Side-chain swaps in a minibinder against a bacterial response regulator

The surface this binder covers on its target, a bacterial response regulator, is a hydrophobic patch built from helices and loops, with acidic side chains around it. The binder has 66 residues and lays its first helix across the patch. All structures and effects on binding described here are computed, and none has been tested by experiment.

Target sequence: MKKVLIIEDEKDIAEIIKMSLELEGFKIETALNGFEGLEKIESFGPDIIVLDIIMEGMDGMTMKKRMKKDIPVIVASACDKATRTKIESEIKVNSWLEKPFEIDELVNEVKLLTGGK

Starting binder: SEKENRLRQKLKPLLNLVQPVVQAKRQIRVNPGMDGGIRRALEKMIAEKSVMIVETVIEIIEIMNE

Folding the sequences together gives this model.
Amino acid sequence: MKKVLIIEDEKDIAEIIKMSLELEGFKIETALNGFEGLEKIESFGPDIIVLDIIMEGMDGMTMKKRMKKDIPVIVASACDKATRTKIESEIKVNSWLEKPFEIDELVNEVKLLTGGK
Amino acid sequence: SEKENRLRQKLKPLLNLVQPVVQAKRQIRVNPGMDGGIRRALEKMIAEKSVMIVETVIEIIEIMNE
Repeated sequence: MKKVLIIEDEKDIAEIIKMSLELEGFKIETALNGFEGLEKIESFGPDIIVLDIIMEGMDGMTMKKRMKKDIPVIVASACDKATRTKIESEIKVNSWLEKPFEIDELVNEVKLLTGGK
Repeated sequence: SEKENRLRQKLKPLLNLVQPVVQAKRQIRVNPGMDGGIRRALEKMIAEKSVMIVETVIEIIEIMNE
């Protein structure tokens, strides 16, 4: 069972994403900020991370920089193109979902990056 | 399962309702000088979608309790 860590400061959005991914057979934990995210990277051991970088902009960048494992990251963001280009120049992003996104888009990216089936 | 499919069919529109409401609330909060017409339009959208959110959440809870 693949493990997904959701880092999202909006609790209602995090819960909807969690429930949707649980229906697809994933094990889910959520974190409200980058600091909690770093703790859960170690304690939960996720196979993939869904990161809302705009609300955790500096913390999300710092979190990714501090990660010692090469865990795939899907960034969910409402930022403009210039900000996206800057972020992608500073950290490795495996997939980018522009907010507002459809839950099917997220589910498909998680499946693709954790094994393709 | 059919129960899981019914839940998927409710969670998808729920996310579509919640995302714009969250964004609109944030825009109002960070822009206290926002144009009154724009602010009123956002508040109307929040109110309308909030009703739909509650209705959808009730449906999800009912499905989960079957």

At the start, binder Leu7, Leu11, Leu14, Leu15, Val18 and Val22 cover target Leu23, Met19, Ile16, Ile103 and Ile13. Binder Arg8 and Lys12 add salt bridges, and Asn16 and Gln19 add hydrogen bonds. Each trial alters the incumbent, the best design so far, and is judged against it.

Trial 1 swaps binder Lys12 to Phe, Leu15 to Met and Gln19 to Val. For this set, predicted binding is far lower. Phe cannot keep Lys12's salt bridge to target Asp104, nor Val the hydrogen bond from Gln19 to the backbone of target Phe101. Either loss could matter, but the variant cannot be placed reliably, so its contacts are unknown.

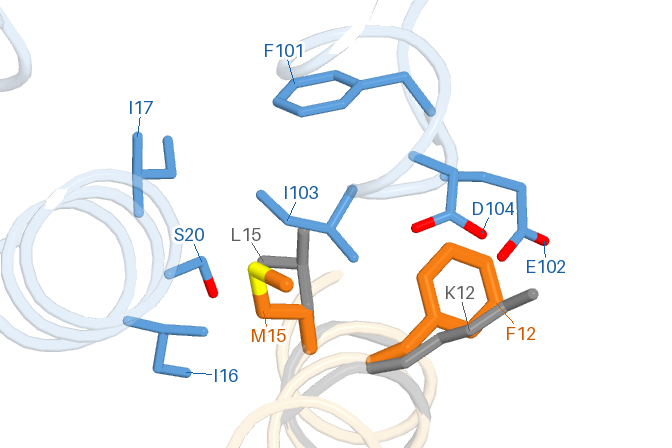
Lys12 to Phe and Leu15 to Met, overlaid on the incumbent's pose near target Ile16, Ile103 and Asp104, with old side chains gray, new ones orange and target residues blue. Only one of the repeated predictions is pictured each time, with dashes for its possible hydrogen bonds; only those that persist from model to model count as bonds in the text.

With Arg8 to Pro, Leu15 to Ile and Asn16 to Asp in trial 2, the modeled binder appears to bind far less tightly. No dependable pose emerges. Proline may distort the helix while removing the salt bridge to target Glu24, and Asp puts a negative charge where Asn16 hydrogen-bonds to target Glu102.

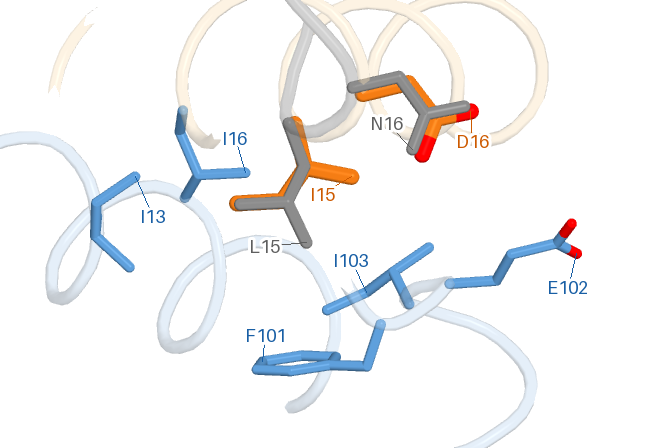
Leu15 to Ile and Asn16 to Asp, beside target Ile16, Glu102 and Ile103.

In trial 3, Leu14 to Ser, Asn16 to Ser and Arg26 to Val are predicted to render the binder much less sticky toward the target. Its placement is uncertain. Serine is probably too small to replace Leu14 against target Ile16 or Asn16 against target Glu102, while the original Arg26 only grazes target Asp9.

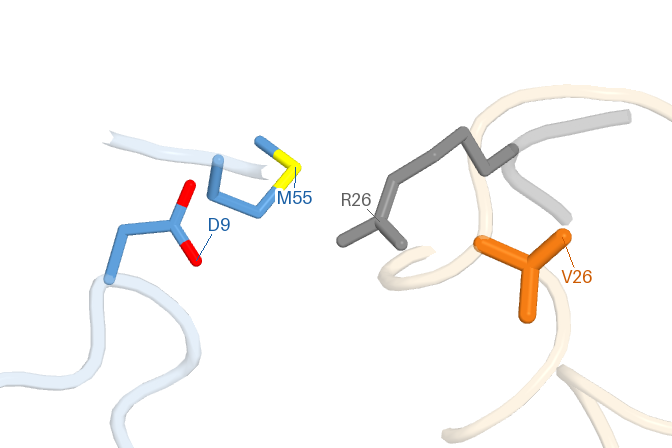
Arg26 to Val, overlaid on the incumbent's pose near target Asp9 and Met55.

For Glu4 to Arg, Leu11 to Phe and Gln19 to Gly in trial 4, computed binding is far lower. The model settles on no convincing arrangement. Glycine removes the side chain that meets target Pro100 and Phe101 and tends to loosen helices, and Phe may fit target Met19 less well than Leu11 does.

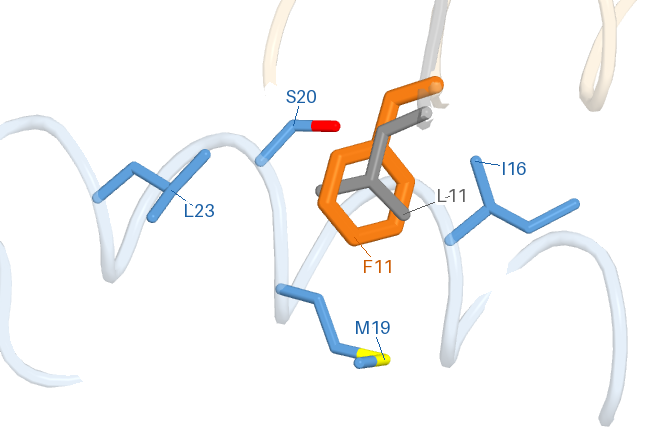
Leu11 to Phe, near target Ile16, Met19, Ser20 and Leu23.

With Leu11 to Phe, Leu15 to Phe and Val22 to Ile in trial 5, the binder is expected to hold the target much less tightly. All three positions already touch hydrophobic target residues, including Met19, Ile16 and Ile13, and all three grow. Crowding is a plausible cause, though there is no trustworthy pose to confirm it.

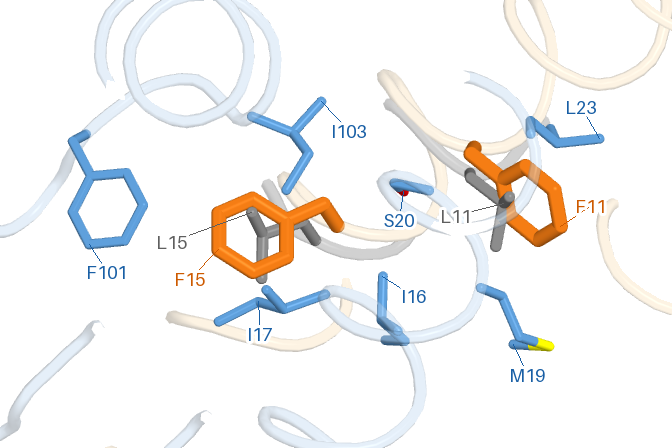
Leu11 to Phe and Leu15 to Phe, facing target Ile16, Met19 and Ile103.

In trial 6, Gln19 to Tyr alone makes the modeled binder far less sticky. The ring rests against target Ile13, Lys99, Pro100 and Phe101, but the hydrogen bond to the Phe101 backbone disappears. Elsewhere, binder Arg29 gains a salt bridge to target Glu56, and binder Arg8 stops packing against target Leu23. The added contacts apparently cannot replace a well-placed hydrogen bond.

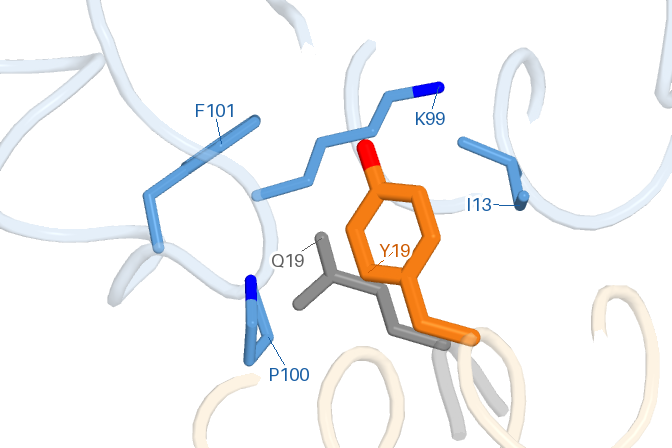
Gln19 to Tyr, with target Ile13, Lys99, Pro100 and Phe101.

For Glu4 to Ile, Lys12 to Arg and Leu15 to Tyr in trial 7, predicted binding is lower. Ile4 only brushes target Leu23, Arg12 preserves the lysine's contacts, and Tyr15 adds target Ile13 and Phe101 to the leucine's partners. Although other packing is gained nearby, binder Arg8 loses its hold on target Leu23, and binder Gln19 leaves target Pro100. The larger ring may be nudging the helix, but the trial does not isolate it.

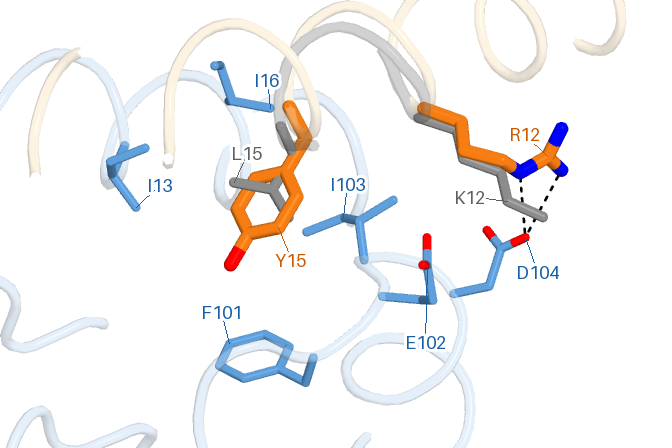
Leu15 to Tyr and Lys12 to Arg, near target Ile13, Phe101, Ile103 and Asp104.

With Leu11 to Ile, Lys12 to Ile and Leu14 to Phe in trial 8, the binder appears in the model to bind far less tightly. Its position is unresolved. The swaps remove the charge that pairs with target Asp104 and reshape the side chains over target Met19 and Ile16, any of which might contribute.

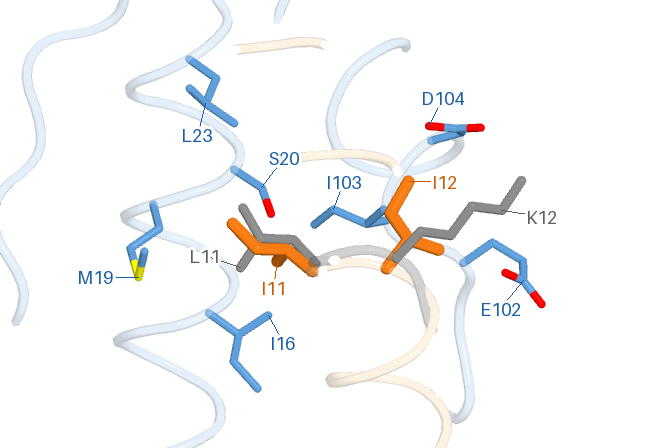
Lys12 to Ile and Leu11 to Ile, overlaid on the incumbent's pose near target Met19, Ile103 and Asp104.

In trial 9, Leu11 to Val, Asn16 to Tyr and Gln19 to Asn leave the binder much less sticky by prediction. Again no reliable complex is found. Val may fall short of target Met19, Tyr may not reproduce the bond to target Glu102, and Asn offers target Phe101 the same amide with one carbon less reach. The starting design is still the incumbent.

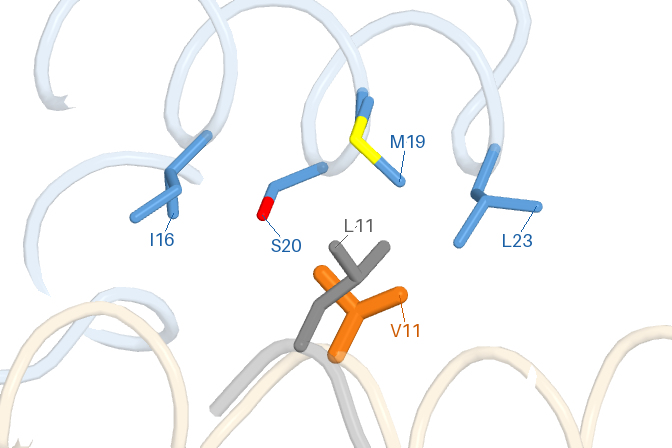
Leu11 to Val, beside target Ile16, Met19, Ser20 and Leu23.

For Glu2 to Asp, Gln23 to Met and Leu42 to Lys in trial 10, computed binding is higher. Binder Gln23 has no stable partner, whereas Met23 lies against target Lys99 and Pro100. Its flexible, nonpolar side chain suits a proline ring and the carbon stem of a lysine. Binder positions 2 and 42 make no lasting target contact before or after, so Met23 is the visible explanation, though an unproven one. All three swaps pass into the new incumbent.

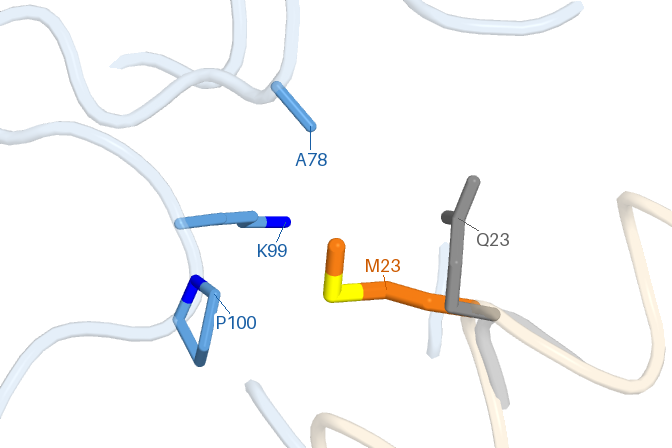
Gln23 to Met, with target Ala78, Lys99 and Pro100.

With Pro13 to Arg in trial 11, the binder is predicted to bind more tightly. Neither residue steadily touches the target, so contacts do not explain the gain. Proline lacks the backbone NH that helical hydrogen bonding needs, and replacing it may steady the helix that carries the interface. This swap joins the incumbent.

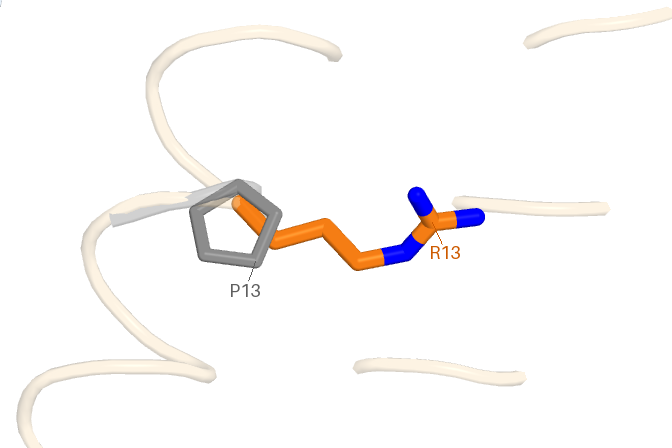
Pro13 to Arg, with no target residue close enough to draw.

In trial 12, Glu4 to Ile renders the modeled binder no more or less sticky. Ile4 touches target Leu23 more lightly than Glu4 does, and binder Arg8 loses its hydrogen bond to that leucine's backbone, while binder Leu11 gains packing there. These changes may offset each other, which hints that the other swaps account for the drop in trial 7. The incumbent keeps Glu4.

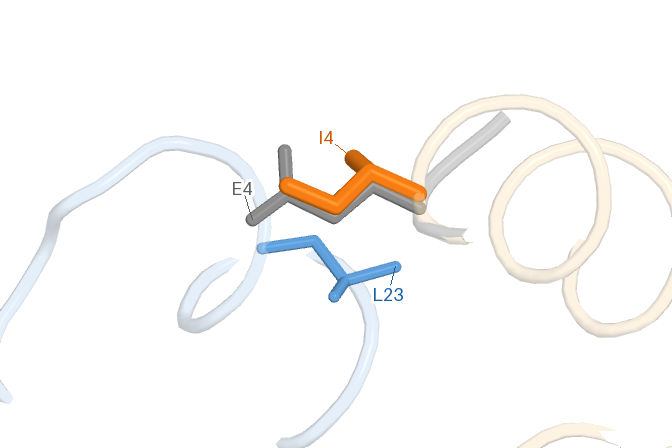
Glu4 to Ile, next to target Leu23.

For Arg26 to Lys in trial 13, predicted binding is about steady. In the current incumbent, Arg26 forms a salt bridge with target Asp9, whereas Lys merely skims target Ile54. That bridge seems to contribute little, and the incumbent stands.

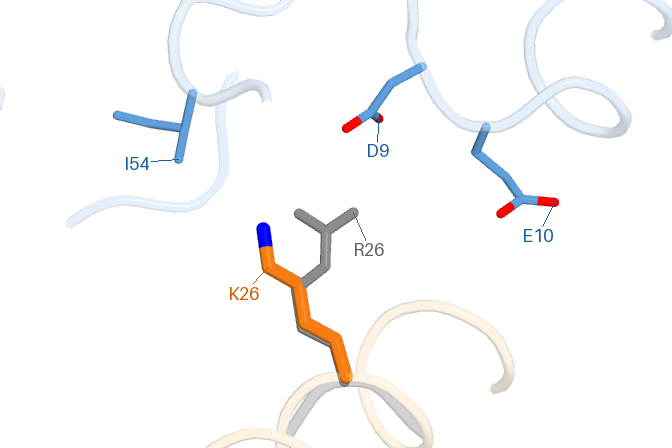
Arg26 to Lys, near target Asp9, Glu10 and Ile54.

With Gln19 to Phe in trial 14, the modeled binder appears to bind far less tightly. The pose shifts, and the ring sits among target Ile16, Ile17, Phe101, Glu102 and Ile103 without the backbone hydrogen bond. Binder Glu4 and Leu7 come away from target Leu23, and binder Arg8 loses its salt bridge to target Glu24. As with Tyr, an aromatic ring here seems to gain local packing at the cost of a polar anchor and contacts farther along the helix.

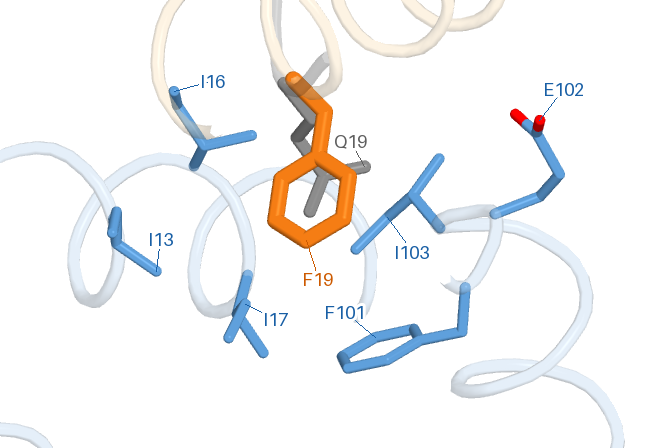
Gln19 to Phe, with the incumbent overlaid on the variant's pose near target Ile16, Phe101 and Ile103.

In trial 15, Arg8 to Gln, Leu14 to Thr and Leu15 to Gln are expected to make the binder far less sticky. No credible pose is available. Polar replacements for the two leucines probably cover target Ile16, Phe101 and Ile103 poorly, and neutral Gln8 cannot form a salt bridge with target Glu24.

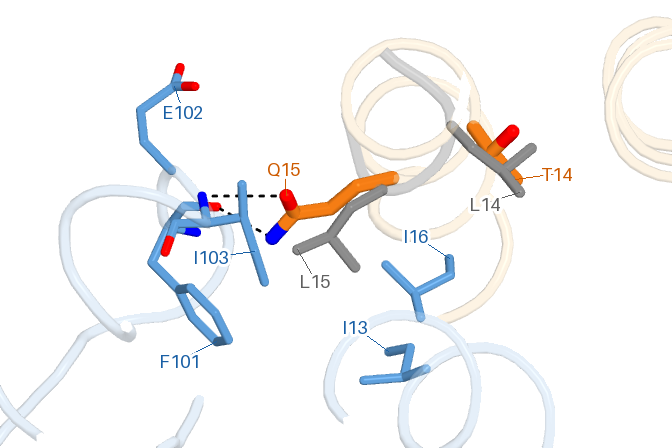
Leu15 to Gln and Leu14 to Thr, facing target Ile16, Phe101 and Ile103.

For Arg26 to Asn in trial 16, computed binding is roughly unchanged. Asn gives up the salt bridge to target Asp9 and finds no regular partner, again suggesting that this pairing is dispensable. The incumbent keeps Arg26.

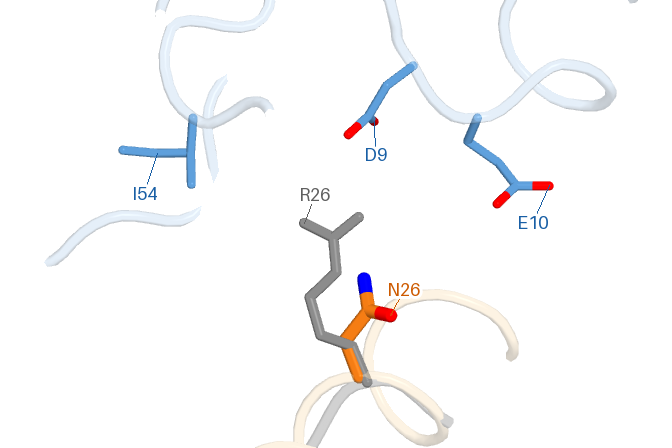
Arg26 to Asn, near target Asp9, Glu10 and Ile54.

The best design overall is the incumbent from trial 11, carrying Glu2 to Asp, Pro13 to Arg, Gln23 to Met and Leu42 to Lys. It is predicted to bind far better than the start, with a confidently modeled interface.

Final binder: SDKENRLRQKLKRLLNLVQPVVMAKRQIRVNPGMDGGIRRAKEKMIAEKSVMIVETVIEIIEIMNE

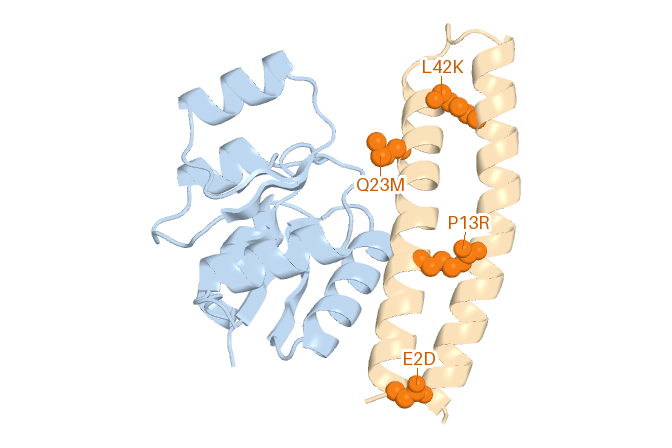
The whole final complex, with the target pale blue, the binder pale orange and side chains that differ from the start as orange spheres.

Against this target, the predictions favor a proline-free binding helix with an aliphatic face: Leu at binder positions 7, 11, 14 and 15 and Val at 18 and 22, helped by Met64 from the second helix on target Met19. They favor keeping binder Arg8, Lys12 and Asn16 opposite target Glu24, Asp104 and Glu102. Variants that remove these polar partners, or make the central leucines aromatic or polar, fare worse in the models, though always with several swaps at once.

The clearest predicted preference is for Gln at binder position 19, bonded to the backbone of target Phe101, where Tyr and Phe are both best avoided. Met at binder position 23 plausibly extends the interface onto target Lys99 and Pro100, while binder positions 4 and 26 tolerate the single swaps tried. Overall, the predictions favor preserving the central fit and seeking gains at its edge and in the helix that supports it.